Client: The site on RsfS, a ribosomal silencing factor from Akkermansiaceae, mixes aromatic and aliphatic side chains with polar loops and acidic groups. How can a 65-residue minibinder cover the greasy parts while satisfying the polar ones?

The target: MSPDSKELALACAQAASDIKAENVSIYDLRGTSSITDFAVICTASSVPHLRAVLRDVDKDVDEKYGISPVYAERTPNALWSVLDYIDVMVHVMSEEVREFYQMEQLWKDATRLEWTAQP

The starting binder: SLAQLIKLAMPFGIAVQPQKGLPFSEEYLDEVIDAIAKGEGRPLTEEEQEAVREILREKYRRKHQ

The two are predicted to dock like this:
């Protein structure tokens, strides 16, 4: 059974949190964006950590729902990568990238979904 | 590169709609391109601009299939 877009976004955020991604945030874009429903943003502390976050999100979503992203950034040594699930976009980035583009300020008018990682 | 533009197209595409109130249109695409150029601190080439438009058009199509 396929999850709705909010359930998928929460699962992506939980998977990132489980492998210790930092500052995991979910933005609810329903009604304001025509290209996706949710954005999940998190910070990885190193290139290997960024790769691990992408791998674990992809794996966990596939195991839980049988869903794979329609696009997944796989560039070696990337400091910013994306998983595109159509209704959910997952961005994994270094602190430097997140600060450079001021991601929190860029999306300041978007609704932030309150969520808490499960232990 | 194309991978870089894919990464930039999404956060800026998402940001422009709440900030500008624009539906998906050529005007919206132009505003996203302008926002990316501002974020990069340089103008985009014509090839880069068209790549961004194609990425966002494809994303829109997939969302609305």
């Amino acid at each position: 059974m396929s999850p709705d877009s909010k359930e998928l976004a929460l699962a992506c955020a939980q998977a990132a949190s489980d492998i210790k991604a930092e500052n995991v945030s979910i933005y609810d874009l329903r009604g304001t964006s025509s290209i996706t429903d949710f954005a999940v943003i998190c910070t990885a502390s190193s290139v290997p950590h960024l790769r691990a976050v992408l791998r674990d999100v992809d794996k966990d979503v596939d195991e839980k729902y049988g869903i794979s992203p329609v696009y997944a950034e796989r560039t070696p040594n990337a400091l910013w990568s994306v998983l595109d699930y159509i209704d959910v976009m997952v961005h994994v980035m270094s602190e430097e990238v997140r600060e450079f583009y001021q991601m929190e300020q860029l999306w300041k008018d978007a609704t932030r979904l309150e969520w808490t990682a499960q232990p | 590169s194309l991978a870089q533009l894919i990464k930039l197209a999404m956060p800026f595409g998402i940001a422009v709609q709440p900030q500008k109130g624009l539906p998906f249109s050529e005007e919206y695409l132009d505003e996203v391109i302008d926002a990316i150029a501002k974020g990069e601190g340089r103008p985009l080439t014509e090839e880069e601009q068209e790549a961004v438009r194609e990425i966002l058009r494809e994303k829109y199509r997939r969302k609305h299939q």

Consultant: Every structure here is computed, so read each effect on binding as a prediction. Each round is compared with the parent, the best design up to that point. Mutations are always in the binder.

Client: A3 and G39 only graze the target, near its E73 and Y101 respectively. Is binding impaired by A3R+G39M?

Consultant: Yes, it is predicted to be impaired. R3 gains a salt bridge to target E73 and a hydrogen bond to T75, but binder F12 and E40 lose target Y101. Those losses may outweigh the gains.

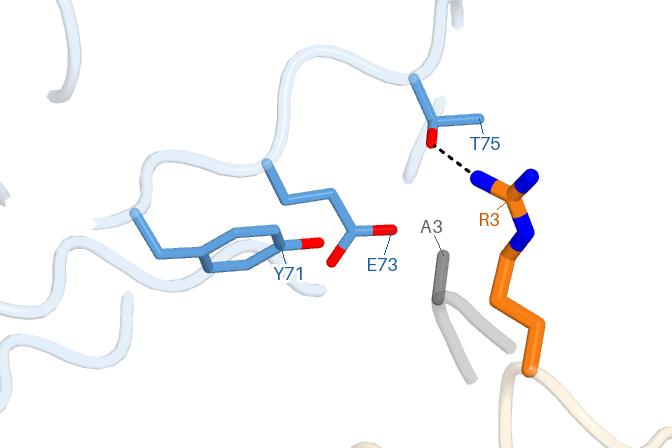
A3R beside target Y71, E73 and T75, with the old side chain gray, the new one orange and target residues blue. Dashes in these pictures mark polar contacts in a single prediction; the text counts only contacts that most of the models share.

Client: L8 rests on target W80 and Y101, I14 on L29 and W107, and P18 brushes T32. What does L8F+I14V+P18K do to the strength of the complex?

Consultant: It weakens the modelled complex. F8 and V14 keep their partners, and K18 reaches target D109. Binder F12 and E40 again lose target Y101, which may matter.

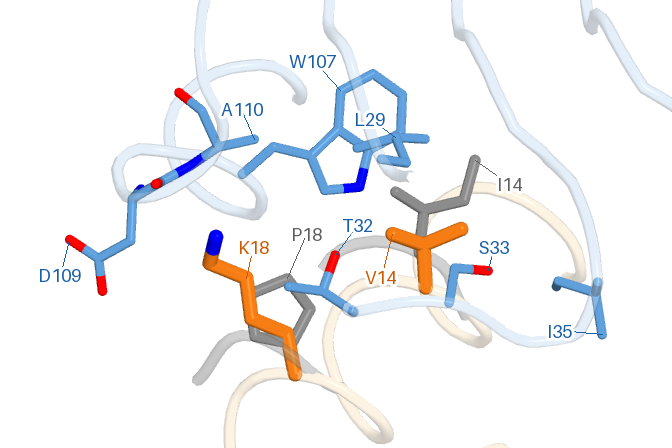
I14V and P18K with target L29, T32, W107 and D109.

Client: P18 still just skims target T32, and E47 has no lasting contact. Does P18L+E47D improve complementarity?

Consultant: Yes, predicted binding improves, and this becomes the parent. L18 lies against target T32, W107 and A110, plausibly extending the hydrophobic face of the binder's first helix. D47 stays clear of the target, though its effect isn't separated out.

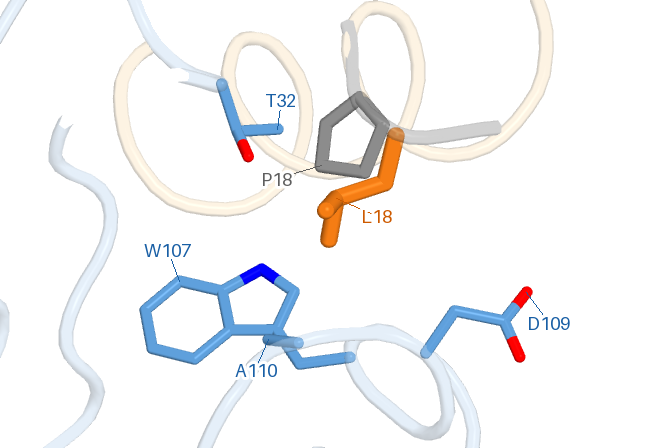
P18L with target T32, W107 and A110.

Client: K63 lies along target I35 and T36 and forms salt bridges with D37 and D87. Is K63D a gain-of-affinity substitution?

Consultant: No, it sharply reduces predicted affinity, and no reliable pose emerges. A short acidic side chain probably gives up lysine's packing while repelling both aspartates.

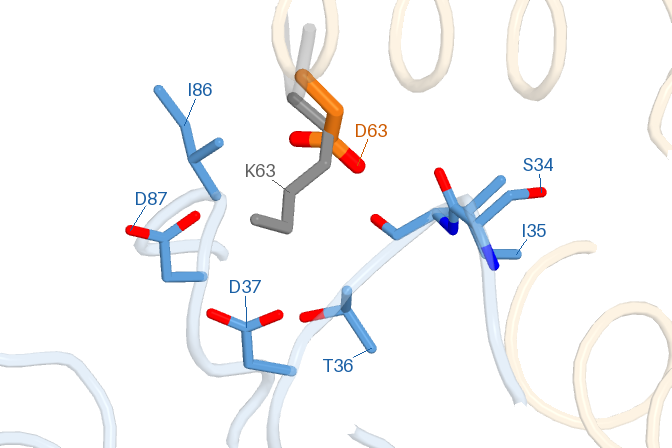
K63D overlaid on the parent's pose, near target I35, D37 and D87.

Client: L8 contacts target W80 and Y101, and P11 nestles among W80, H91, M103 and W107. Q17 hydrogen-bonds to target S33 and S34, while L56 grazes I35. True or false: L8D+P11Y+Q17S+L56W strengthens binding.

Consultant: False; computed binding gets much weaker. D8 leaves target W80, S17 drops the hydrogen bonds, and Y11 loses H91 while reaching Y101. W56 meets target I35. Tyrosine may be too bulky for that pocket, but it can't be blamed alone.

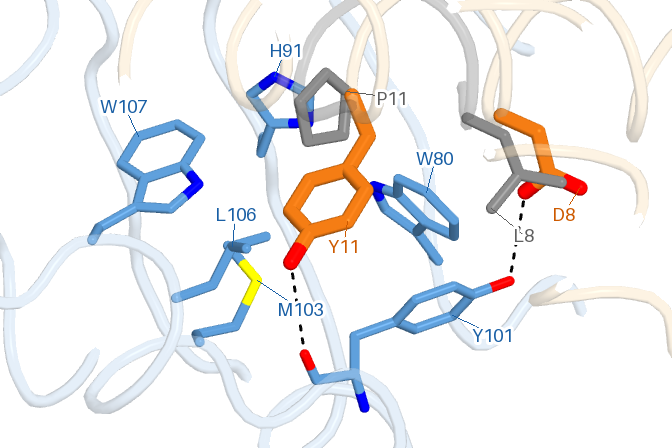
P11Y and L8D with target W80, H91, Y101 and W107.

Client: Q4 hydrogen-bonds to target Y101, K7 lies on W80 and V82 and bonds to the W80 backbone, and Y60 touches S34. Is binding impaired by Q4S+K7E+Y60M?

Consultant: Not at all; it's predicted to be enhanced, so all three carry forward. S4 lets go of the target, E7 lies on its W80 and S81, and M60 adds I35. Binder L2 and A3 settle onto target aromatics, which might offset the lost hydrogen bonds.

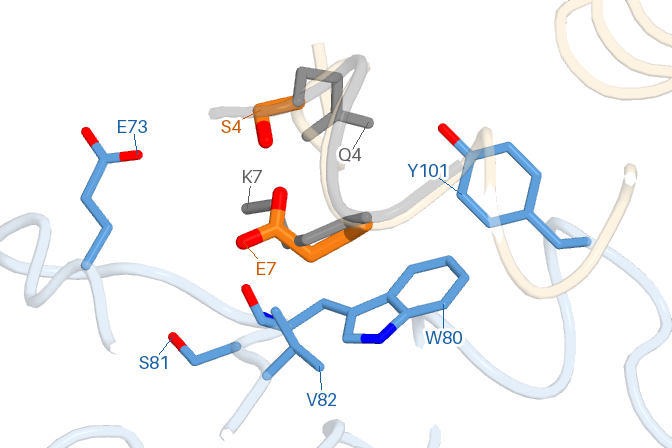
K7E and Q4S with target W80, S81, V82 and Y101.

Client: L18 touches target W107 and A110, and Y28 skims I35. K59 lies on target I35 and M89 and pairs with D84. What does L18T+Y28H+K59S do to the complex?

Consultant: It greatly weakens it in the prediction, leaving no trustworthy pose. Threonine offers less hydrophobic surface and serine cannot make the salt bridge, so either could contribute.

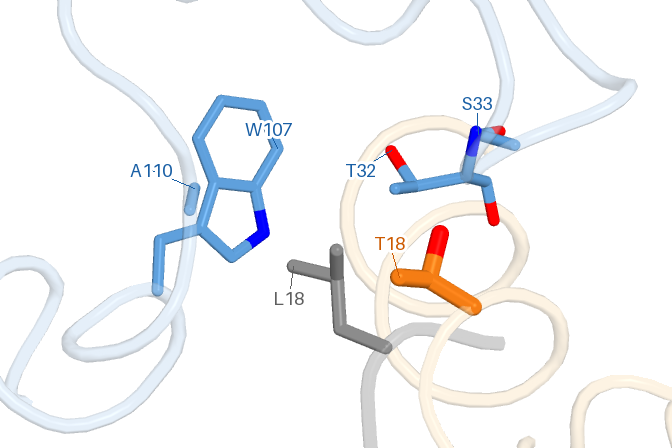
L18T superimposed on the parent's pose, with target T32, W107 and A110.

Client: Q17 bonds to target S33 and S34, L18 covers W107 and A110, and K63 pairs with D37 and D87. Does Q17E+L18F+K63E improve complementarity?

Consultant: No, predicted binding worsens greatly, and the binder's placement is uncertain. An acid at position 63 is suspect given K63D, although E17 also loses glutamine's hydrogen-bond donor and F18 adds bulk.

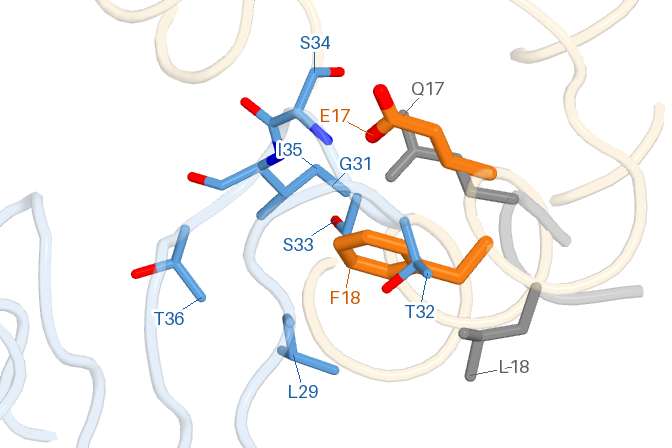
Q17E and L18F placed on the parent's pose, beside target T32, S33 and S34.

Client: P11 contacts target W80, H91 and W107, with a backbone hydrogen bond to W107. Is P11I a gain-of-affinity substitution?

Consultant: Yes, predicted affinity improves, making this the parent. I11 keeps those interactions and adds target M93 and M103. With nothing else mutated, the credit belongs to isoleucine, whose branched hydrocarbon probably fills the pocket more completely.

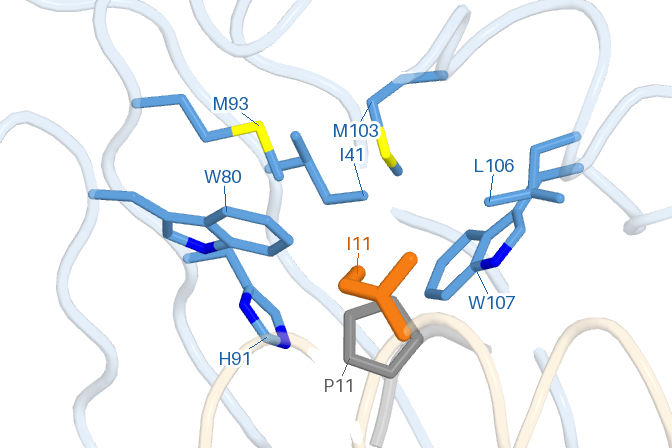
P11I among target W80, H91, M93, M103 and W107.

Client: L2 touches target V97 and F100, A3 touches W80 and Y101, and K63 has its salt bridges. True or false: L2E+A3D+K63M strengthens binding.

Consultant: False; modelled binding gets weaker. E2 loses contact, and D3 puts a like charge near target E73. M63 lies on target I35, T36 and I86 but cannot pair with the aspartates. Each could cost something.

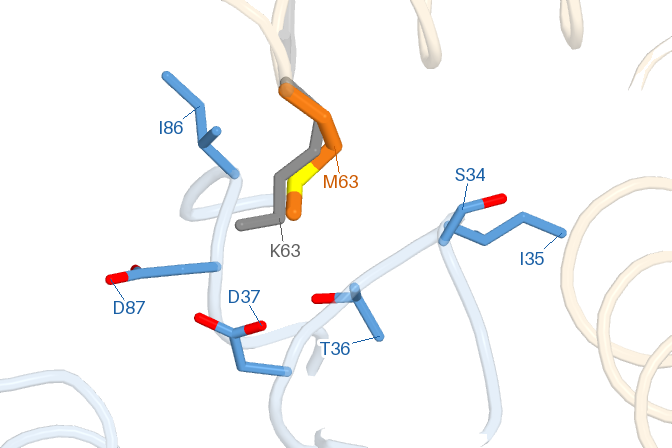
K63M with target I35, T36, D37, I86 and D87.

Client: E7 lies across target W80, S81 and V82, and H64 bonds to the S34 backbone. Is binding impaired by E7A+H64N?

Consultant: No, it's predicted to be preserved, and the parent stays. A7 retains only target W80 and N64 disengages, while binder S4 gains a hydrogen bond to target E73. Neither old side chain seems essential here.

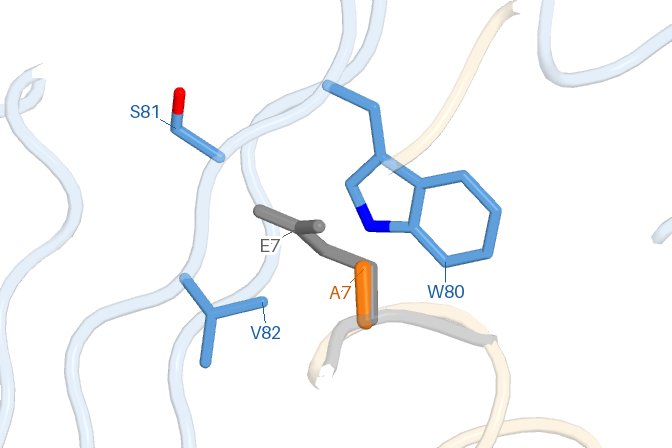
E7A with target W80, S81 and V82.

Client: M10 touches target M89, and K63 spans T36 and I86 while pairing with D37 and D87. What does M10I+K63N do to the strength of the complex?

Consultant: It is expected to weaken it greatly. I10 adds target I35 and H91, but binder I11 loses target M93. N63 bonds to the target backbone at S34 and I35, perhaps a poor exchange for both packing and salt bridges.

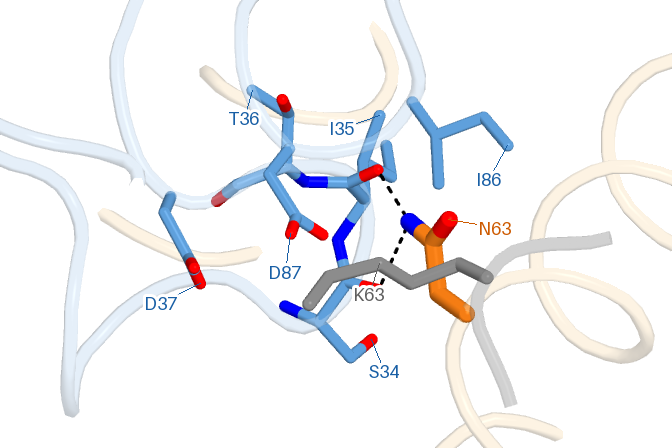
K63N with target S34, I35, D37 and D87.

Client: I6 touches target Y71, L8 touches W80 and Y101, L18 touches W107 and A110, and G39 skims F100 and Y101. Does I6R+L8E+L18Q+G39I improve complementarity?

Consultant: No, predicted binding is about the same, so the parent stands. R6 keeps target Y71, E8 hydrogen-bonds to Y101, and Q18 to T32, while I39 settles on F100 and Y101. These gains may balance the lost leucine packing.

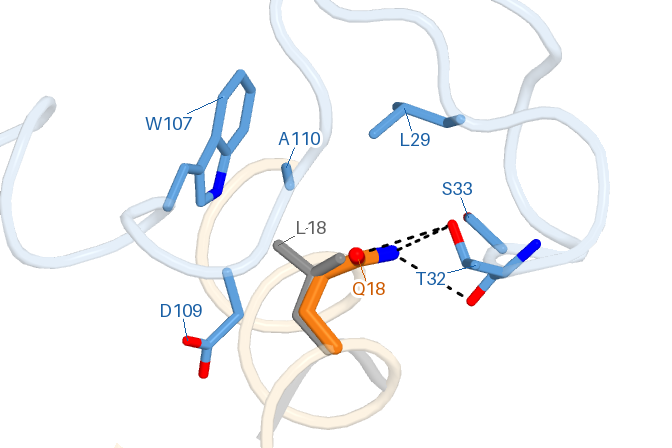
L18Q with target T32, W107 and A110.

Client: I11 occupies the target's W80 and W107 pocket, F12 touches Y101 and L106, L56 grazes I35, and M60 touches S34 and I35. Is I11Y+F12Y+L56F+M60V a gain-of-affinity combination?

Consultant: No, predicted affinity falls steeply, with no dependable pose. Crowding by Y11 would fit the earlier tyrosine result, but both designs also enlarge position 56, so the cause is unresolved.

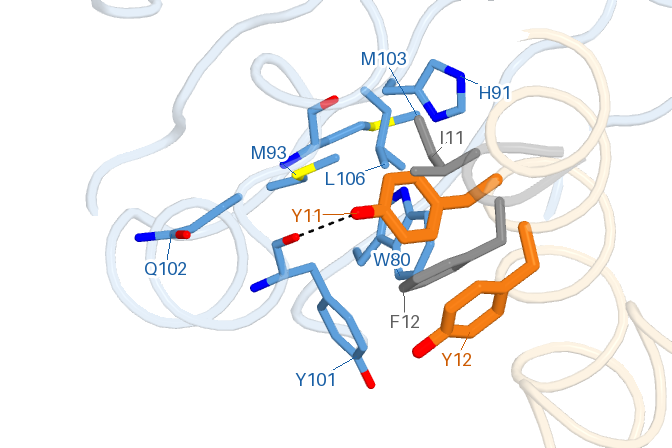
I11Y and F12Y with target W80, H91, Y101 and L106.

Client: E7 rests on target W80, S81 and V82, G39 skims F100, M60 touches S34 and I35, and K63 pairs with D37 and D87. True or false: E7K+G39A+M60Y+K63F strengthens binding.

Consultant: True, computed binding improves, and this becomes the parent. The restored K7 pairs with target E73 and bonds to the W80 backbone. Y60 keeps methionine's partners, and A39 hardly touches. F63 spreads over target S34 through D37, I86 and D87. Its broad ring may make up for the salt bridges in a way smaller neutral residues don't, though no mutation is isolated.

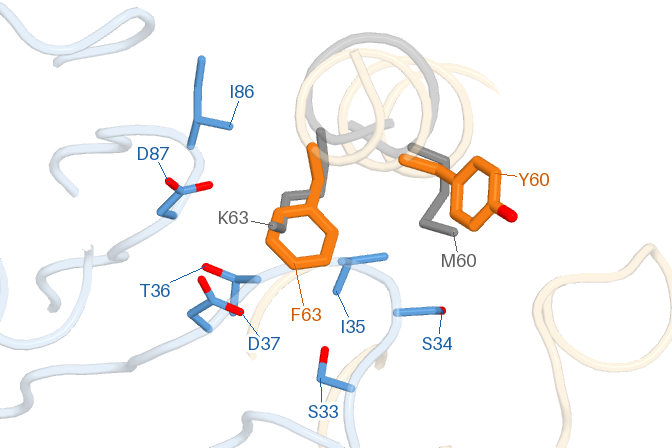
K63F and M60Y with target S34, I35, T36, D37, I86 and D87.

Client: I11 now also reaches target Y101 and L106. L18 touches target T32, W107 and A110, F24 touches I35, and K59 pairs with D84. Is binding impaired by I11T+L18F+F24H+K59R?

Consultant: Yes, severely, in the prediction. T11 loses target Y101 and L106, F18 leaves W107, and H24 leaves I35. R59 keeps the salt bridge but loses target M89. Thinner hydrophobic packing is the likely common cause.

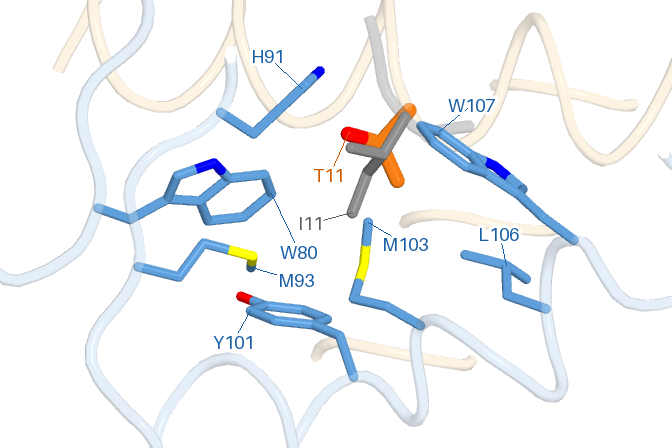
I11T with target W80, Y101, M103, L106 and W107.

Client: A3 touches target E73, while G13 brushes I35 and A39 brushes F100. What does A3K+G13T+A39M do to the complex?

Consultant: It weakens the predicted complex. K3 bonds to target T75, T13 meets I35, and M39 covers F100 and Y101. Yet binder I14 loses target I35, and Q17 and Q19 lose hydrogen bonds to the target backbone. The added bulk may nudge the first helix out of place.

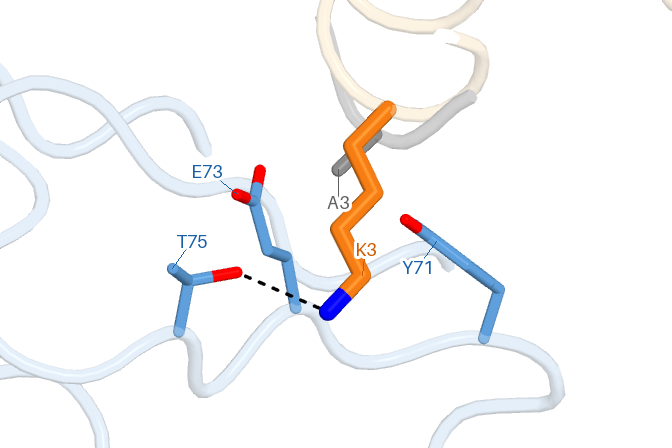
A3K with target Y71, E73 and T75.

Client: Which design comes out best?

Consultant: The parent made by E7K+G39A+M60Y+K63F. Relative to the start it carries Q4S+P11I+P18L+G39A+E47D+K63F, and it is predicted to bind far better, with a confidently modelled interface.

Its sequence: SLASLIKLAMIFGIAVQLQKGLPFSEEYLDEVIDAIAKAEGRPLTEDEQEAVREILREKYRRFHQ

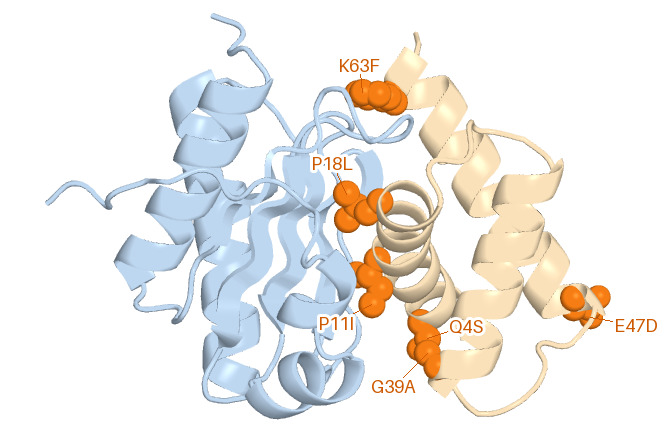
The whole final complex, with the target pale blue, the binder pale orange and side chains that differ from the start as orange spheres.

Client: So what does this target want from a binder?

Consultant: The predictions favor a hydrophobic first helix against the target's W80, Y101, M103, L106 and W107. The clearest preference is isoleucine at binder position 11, flanked by L8, F12 and I14. Leucine at 18 extends that face, though glutamine is tolerated in one combination.

Around it, they favor binder Q17 hydrogen-bonding to target S33 and S34, and K59 pairing with target D84. Position 63 suits lysine for the target's aspartates or, in the best combination, phenylalanine across the loops. Position 7 is more forgiving.

Above all, the predictions argue against an acid at 63. Less certainly, since these come in combinations, they disfavor asparagine or methionine there, tyrosine or threonine at 11, phenylalanine or threonine at 18, charges at 3 and methionine at 39.